Antibody Fv mutations against a Zingiberales ADF-H domain-containing protein

Target sequence: MAFLRSSSNASSGMGVAEDCRDIFLELQRKKTHRYVIFKIDEKQKQVIVEKTGGATESYDDFLASLPENDCRYAVYDFDFVTEENCQKSKIFFIAWSPSISRIRAKMLYATSKDRFRREMDGVHYEIQATDPSEVDLEILRDRAH

Starting Fv: VH: QVQLQESGPGLVKPSETLSLTCTVSGFVGKYSSSHWVRQAPGKGLEWLGVIMYDEETNYNTPFTSRLTISVDTSKNQFSLKLSSVTAADTAVYYCARIYIMALAHWGQGTLVTVSS VL: EIVLTQSPDFQSVTPKEKVTITCRASQSVRKNLHWYQQKPDQSPKLLIKHGTILDSGIPSRFSGSGSGTDFTLTINSLEAEDAATYYCQQMEKYPVTFGQGTKLEIK

Predicted starting complex, target first:
């Protein structure tokens, strides 16, 4: 890692499956998904959609969909009401990298993130999380104000 | 609604293998890991080990040579085998499942006594 | 191995009092520390997850604070049913470890 420290755009060579962008656009424009979870498929050398979650799912249902020992990317559409009683929506990109993940997985997701993020045009905030406390609902609320 | 229930013999002879099964009803989530914890009479909680959704295991250091945790997904069960038991292994054995990286679901516990 | 040391080991308390239990980790567990309540002859019950987050259905008189190595469980107005043993537990690093427990009794 020190060997690559000077490179700001190191790349893993991972592509992005076509439905990742399509599903993100559905979340962003049609509000049909509360969240989307993505994983790297190493055999296909691309990021793929693993799961979508609906508006009736709780934030805890989202967090429970993230593995304890493996990395993921996710987008979450956070709805809230402002002090002026206005309904608002902010889209969070979450890079999930738990501490007990294999080192290779953590490196792979770190180096693939910028490429994948280019497909997620319209994300408002980005969070790097290694456990649920770094991405709890209060953190989203504090950022979205 | 998630429920866990331990089952197995309550009495095991020294040097034999303690074998328990935890039956899970309800759905906790694809990635929930399955844990075993024990508590000797009058003592605190002792973590034994875990089996992850991909069947990767991790065992507490004193048990690495004697402990096997396995899963049968077709029956919604996971199991504990602890070999070469002694009286020190007498305890209440709990199975537990993760929800959002904390042990949110526990079985009622089953007492296993190691005695001749 | 991360050792969790709770304080006190035992406390006799009067109803309606504020109770504070501490948990000190031998190295940082960040926020990956959880609190459990165990009543006699019952299974442990999750109270507080990730240092500060109240589990669903737990009364608001319970709260947790801290991060890193020093954590506190607070019961703001003790009820009779809170008589139990309380454990902290870390899941930052294997092996998973519990504190030795803090037993609360009602005077």
């Amino acid at each position: 890692m020190a060997f690559l420290r000077s490179s700001s755009n190191a790349s893993s060579g991972m592509g992005v499956a076509e439905d990742c962008r399509d599903i993100f656009l559905e979340l962003q424009r049609k509000k049909t998904h509360r969240y989307v979870i993505f994983k790297i498929d190493e055999k296909q050398k691309q990021v793929i959609v693993e799961k979508t979650g609906g508006a009736t799912e709780s934030y805890d249902d989202f967090l429970a969909s993230l593995p304890e020992n493996d990395c993921r990317y996710a987008v979450y559409d956070f709805d809230f009401v402002t002090e002026e009683n206005c309904q608002k929506s902010k889209i969070f990109f979450i890079a999930w990298s738990p501490s007990i993940s294999r080192i290779r997985a953590k490196m792979l997701y770190a180096t693939s993130k910028d490429r994948f993020r280019r497909e997620m045009d319209g994300v408002h905030y980005e969070i790097q999380a290694t456990d649920p406390s770094e991405v709890d609902l209060e953190i989203l609320r504090d950022r979205a104000h | 609604q998630v429920q866990l229930q331990e089952s197995g013999p309550g009495l095991v002879k020294p040097s034999e293998t303690l074998s328990l099964t935890c039956t899970v009803s309800g759905f906790v989530g694809k990635y929930s890991s399955s844990h075993w914890v024990r508590q000797a009479p009058g003592k605190g909680l002792e973590w034994l080990g875990v089996i992850m959704y991909d069947e990767e295991t991790n065992y507490n250091t004193p048990f690495t040579s004697r402990l096997t945790i396995s899963v049968d997904t077709s029956k919604n069960q996971f199991s504990l085998k602890l070999s070469s038991v002694t009286a020190a292994d007498t305890a209440v054995y709990y199975c537990a499942r993760i929800y959002i990286m904390a042990l949110a679901h526990w079985g009622q516990g089953t007492l296993v006594t190691v005695s001749s | 191995e991360i050792v969790l040391t709770q304080s006190p080991d035992f406390q006799s308390v009067t109803p309606k009092e504020k109770v504070t239990i501490t948990c000190r980790a031998s190295q940082s567990v960040r926020k990956n520390l959880h609190w459990y309540q165990q009543k006699p002859d019952q299974s442990p019950k999750l109270l507080i997850k990730h240092g500060t987050i109240l589990d669903s259905g737990i009364p608001s008189r319970f709260s947790g604070s801290g991060s890193g190595t020093d954590f506190t469980l607070t019961i703001n107005s003790l009820e009779a049913e809170d008589a139990a043993t309380y454990y902290c537990q870390q899941m930052e690093k294997y092996p998973v470890t519990f504190g030795q427990g803090t037993k609360l009794e009602i005077k």

The site on this ADF-H domain-containing protein is largely acidic. It includes a helix from Asp60 to Ser65, the following loop with Glu68 and Asn69, a loop bearing Ser99, and the stretch from Thr130 to Glu134.

Antibody residues carry H: or L: for the heavy or light chain, and target residues have no prefix. Numbering is sequential along each chain. All structures and outcomes here come from computation, not experiment. Each trial is compared with the parent sequence, meaning the best design up to that point.

Trial 1. What does H:S33F do in CDR-H1, where the serine hydrogen-bonds to Glu68? Result: The variant ranks far lower and has no reliably predicted pose. Phenylalanine cannot make that hydrogen bond and is probably too bulky to sit against this loop.

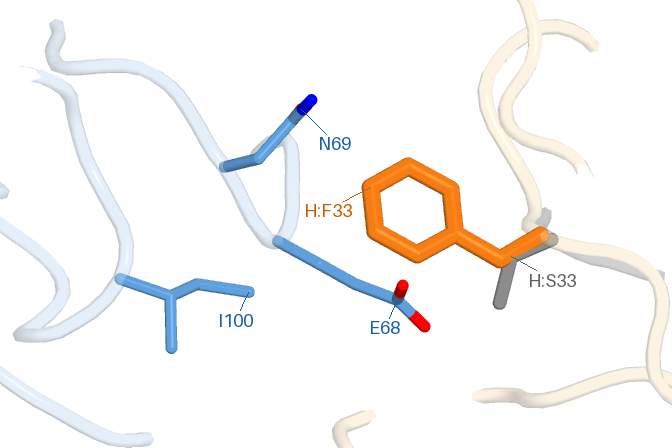
H:S33F laid onto the parent's pose, with the old side chain gray, the new one orange, and target Glu68, Asn69 and Ile100 blue. Here and below, any dashes link polar atoms that lie close in one sampled model; a bond that most other predictions lack is treated as absent in the text.

Trial 2. How does H:S33T fare at the same contact with Glu68? Result: It also ranks far lower, and the complex cannot be modelled with confidence. Threonine keeps a hydroxyl, so the position may lack room for even one extra methyl group.

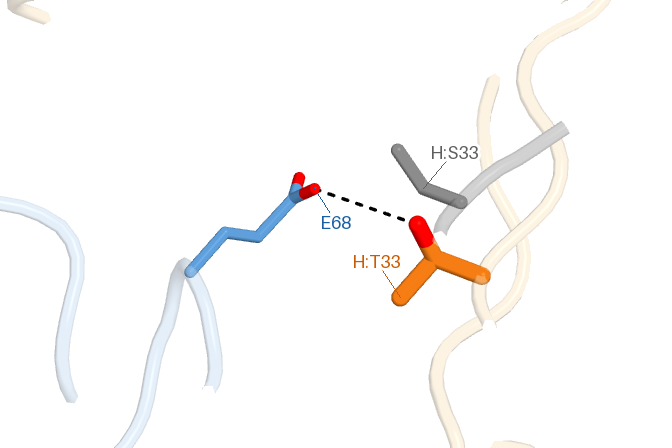
H:S33T beside target Glu68.

Trial 3. What comes of pairing L:H50F with L:V96F, when the CDR-L2 histidine rests on Pro132 and the CDR-L3 valine has no consistent target contact? Result: The pair ranks higher and becomes the parent sequence. L:Phe50 spreads across Asp131, Pro132 and Ser133, while L:Phe96 grazes the target's Ile100. Broader nonpolar packing is a likely reason, though neither mutation is tested alone.

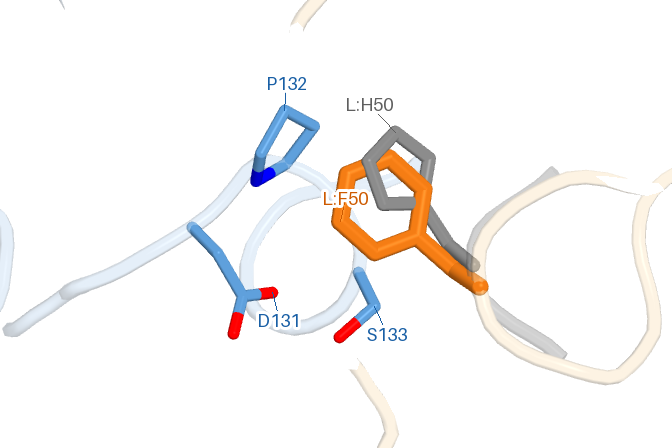
L:H50F with target Asp131, Pro132 and Ser133.

Trial 4. H:Ile100 in CDR-H3 lies against Asp60, Leu63, Ala64 and Pro132, while L:Arg30 in CDR-L1 hydrogen-bonds to Thr130 and forms salt bridges with Asp131 and Glu134. What happens with H:I100T and L:R30W? Result: Together they rank far lower. The threonine only brushes those four neighbours and the tryptophan finds no lasting partner, although H:Tyr53 gains contact with Pro67. Lost hydrophobic packing, lost charge pairing or both could be responsible.

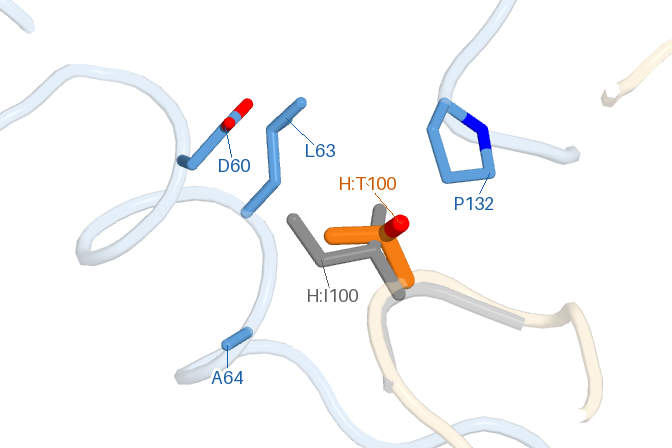
H:I100T among target Asp60, Leu63, Ala64 and Pro132.

Trial 5. What about H:M52D with L:R30K, replacing a CDR-H2 methionine that touches Asn69 and the arginine that engages Thr130, Asp131 and Glu134? Result: This design ranks lower. H:Asp52 hydrogen-bonds to Asn69, but H:Glu56 loses its own bond to that residue. L:Lys30 merely skims Ser99, which gains a hydrogen bond from L:Glu92. The cost may lie in the missing salt bridges or in adding negative charge near an acidic loop.

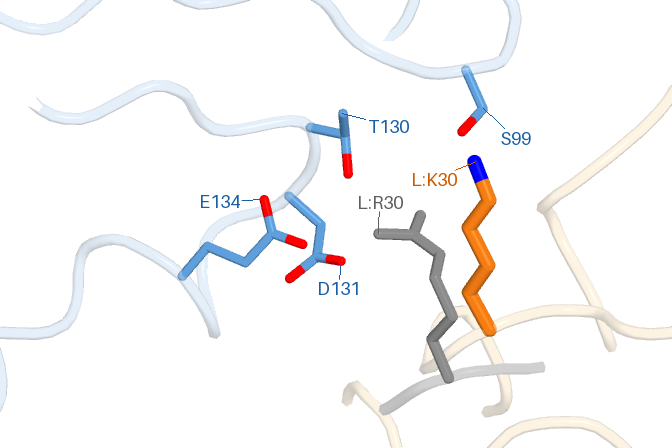
L:R30K with target Ser99, Thr130, Asp131 and Glu134.

Trial 6. H:Ser32 in CDR-H1 has no regular target partner, whereas L:Arg30 holds Thr130, Asp131 and Glu134. How do H:S32D and L:R30F compare? Result: The combination ranks far lower, with no dependable pose. Adding an acid while removing a base plausibly suits this acidic surface poorly, but the two effects cannot be separated.

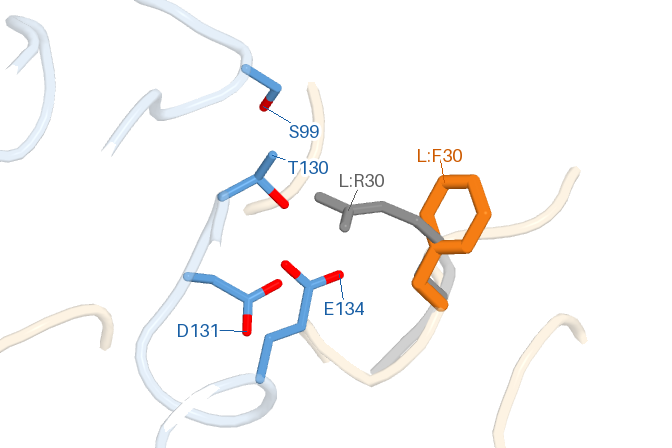
L:R30F laid onto the parent's pose near target Ser99, Thr130, Asp131 and Glu134.

Trial 7. What follows from L:R30K with L:I53K, where the arginine has those same three partners and the CDR-L2 isoleucine just reaches Asp136? Result: Ranking higher, this variant becomes the parent sequence. L:Lys30 keeps the Thr130 hydrogen bond and the Glu134 salt bridge, and L:Lys53 forms a salt bridge with Asp136. Elsewhere, L:Glu92 bonds to Ser99, H:Tyr53 meets Pro67, H:Met101 trades Glu68 for Asp131, and H:Tyr99 leaves Ala64. The added positive charge may help. Since L:R30K also appears in the lower-ranked trial 5, lysine is not clearly preferable to arginine there.

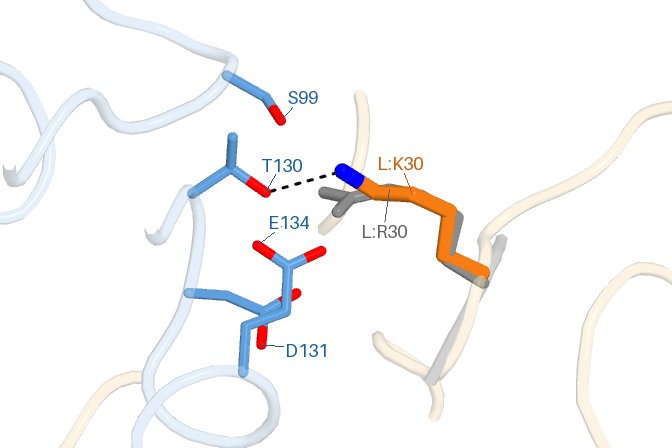
L:R30K beside target Ser99, Thr130, Asp131 and Glu134.

Trial 8. How does H:I100W affect the spot where isoleucine nestles among Asp60, Leu63, Ala64 and Pro132? Result: Tryptophan ranks lower. Despite its size, it packs against only Leu63 and Pro132. A broad, flat ring probably fits between these two helices less well than a compact, branched side chain.

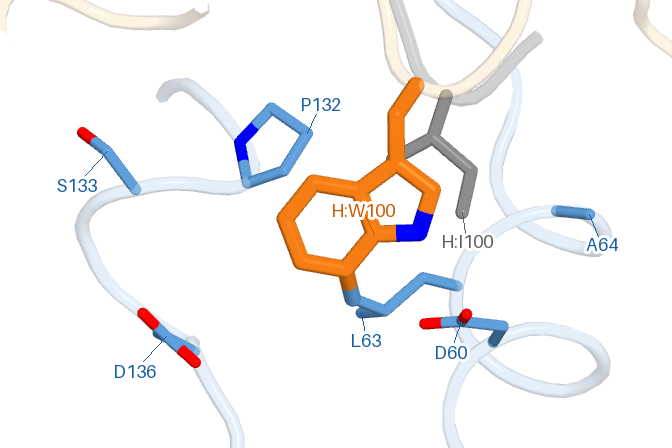
H:I100W with target residues including Asp60, Leu63, Ala64 and Pro132.

Trial 9. H:Tyr31 in CDR-H1 hydrogen-bonds to Glu50 and Arg72 and lies along Ser65, Leu66 and Pro67. What does H:Y31F change? Result: The rank is about the same, and the parent sequence stays. Phenylalanine loses both hydrogen bonds but preserves the packing, suggesting that the hydroxyl adds little net benefit.

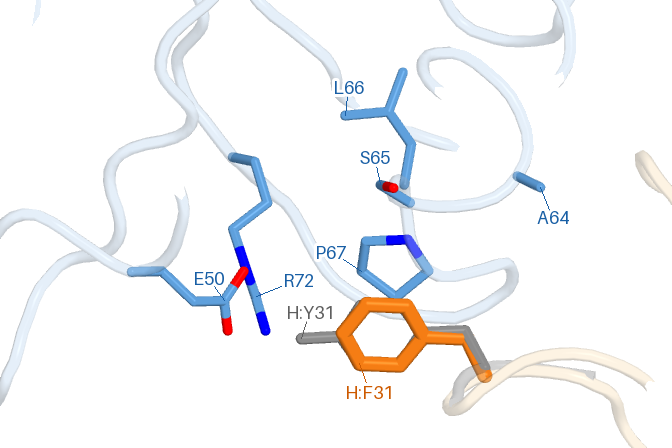
H:Y31F near target Glu50, Ser65, Leu66, Pro67 and Arg72.

Trial 10. What is the effect of H:I98T, at a CDR-H3 isoleucine that leans on Glu68? Result: The mutation ranks higher and joins the parent sequence. Threonine still packs against Glu68 and now hydrogen-bonds to it as well. H:Met101 returns from Asp131 to Glu68, and H:Tyr53 loosens from Pro67. A hydroxyl likely suits the carboxylate better than pure hydrocarbon does, by replacing some of the bonding it loses with water.

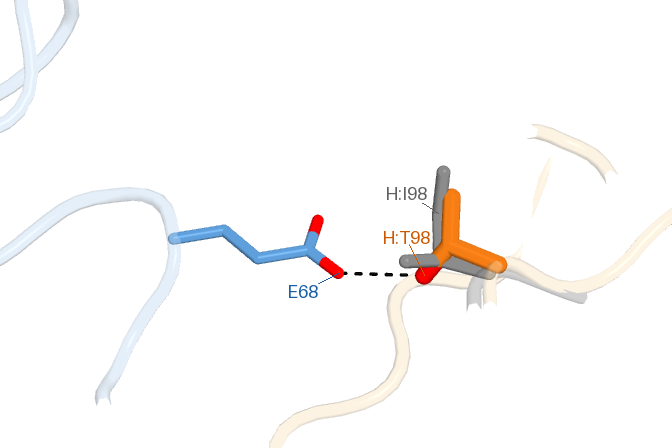
H:I98T beside target Glu68.

Trial 11. H:Tyr53 in CDR-H2 lightly touches Pro67, Asn69, Asp70 and Arg72, while L:Glu92 in CDR-L3 bonds to Ser99 and sits near the like-charged Asp131. How do H:Y53R and L:E92T fare? Result: They rank roughly level with the parent sequence and are not kept. The arginine makes no persistent contact, and the threonine only grazes target Ser99 and Ile100. H:Thr98 also loses its packing against Glu68, and L:Lys30 loses a bond to Ser99. Relief of charge repulsion may offset these losses.

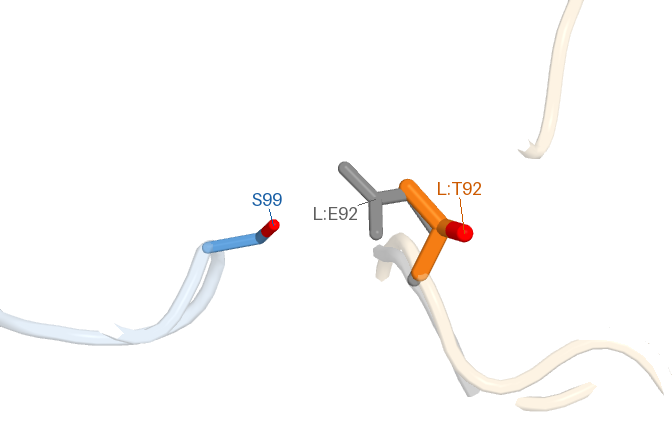
L:E92T beside target Ser99.

Trial 12. What does H:M52V do to the methionine's contact with Asn69? Result: The ranking hardly moves, so methionine remains. Valine still rests on Asn69, although H:Asp54 loses its hydrogen bond to that residue. A shorter nonpolar side chain appears sufficient here.

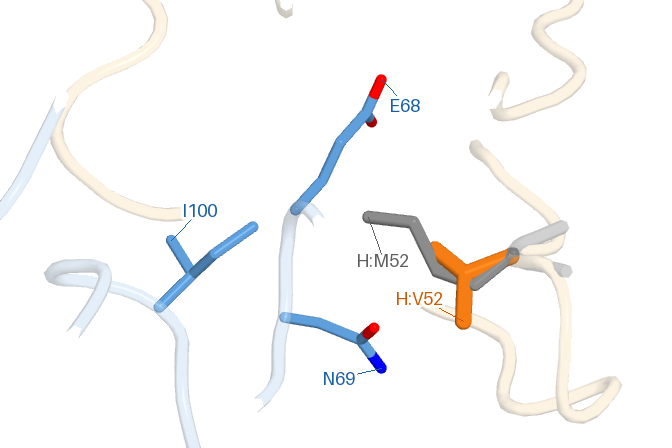
H:M52V with target Glu68, Asn69 and Ile100.

Trial 13. H:Tyr31 bonds to Glu50 and Arg72 while covering Ser65 through Pro67, and L:Lys31 in CDR-L1 rests on Ser133. What comes of H:Y31F with L:K31S? Result: This pair ranks about the same and is not carried forward. Phenylalanine again retains only the packing, and the serine scarcely reaches Ser133. Neither the tyrosine hydroxyl nor this lysine seems essential.

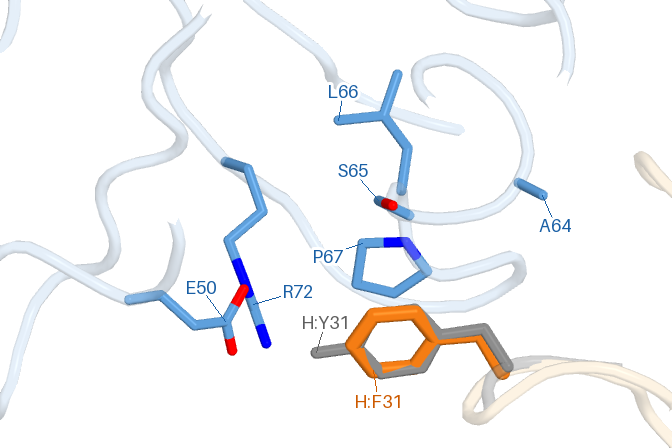
H:Y31F with target Glu50, Ser65, Leu66, Pro67 and Arg72.

Trial 14. What happens with H:Y31R, at the same tyrosine spanning Glu50, Arg72 and Ser65 through Pro67? Result: The rank is essentially unchanged, and tyrosine stays. Arginine maintains the packing, forms a salt bridge with Glu50 and bonds to the Ser65 backbone, but lies close to the positive Arg72. H:Tyr53 gains contacts with Pro67 and Arg72, while L:Lys31 loses Ser133. The new attraction and repulsion may roughly cancel.

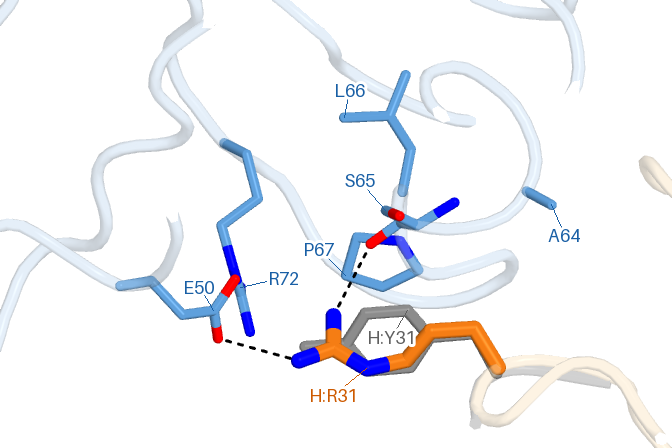
H:Y31R near target Glu50, Ser65, Leu66, Pro67 and Arg72.

The best design overall is that of trial 10, carrying H:I98T, L:R30K, L:H50F, L:I53K and L:V96F. It ranks far higher than the start, and its interface is predicted with confidence.

Final Fv: VH: QVQLQESGPGLVKPSETLSLTCTVSGFVGKYSSSHWVRQAPGKGLEWLGVIMYDEETNYNTPFTSRLTISVDTSKNQFSLKLSSVTAADTAVYYCARTYIMALAHWGQGTLVTVSS VL: EIVLTQSPDFQSVTPKEKVTITCRASQSVKKNLHWYQQKPDQSPKLLIKFGTKLDSGIPSRFSGSGSGTDFTLTINSLEAEDAATYYCQQMEKYPFTFGQGTKLEIK

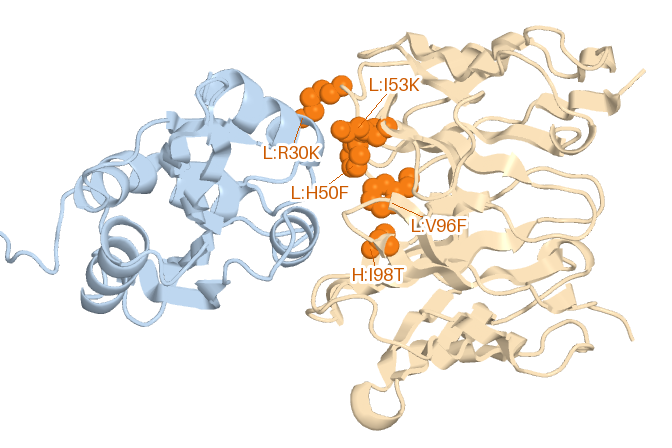
The final complex, with the target pale blue, the binder pale orange and side chains that differ from the start as orange spheres.

What does this target want from a binder? Around Glu68, the predictions favor small hydrogen-bond donors: serine at H:33 and threonine at H:98. Around Pro132, they favor nonpolar packing from H:Ile100, H:Met101 and L:Phe50. The last is supported only together with L:Phe96, which lies with L:Tyr94 against the target's Ile100.

Near the acidic stretch from Asp131 to Asp136, the predictions lean toward positive side chains at L:30 and L:53. The evidence comes from paired mutations, and their salt bridges do not persist in the final model, where L:Lys30 hydrogen-bonds to Ser99 and Thr130. H:31 is more permissive, accepting tyrosine, phenylalanine or arginine along Ser65 through Pro67, and H:52 accepts methionine or valine.

The predictions disfavor enlarging H:Ser33 or placing tryptophan at H:100. With less certainty about individual causes, they also disfavor threonine at H:100, aromatic rings at L:30, and added acids at H:32 or H:52.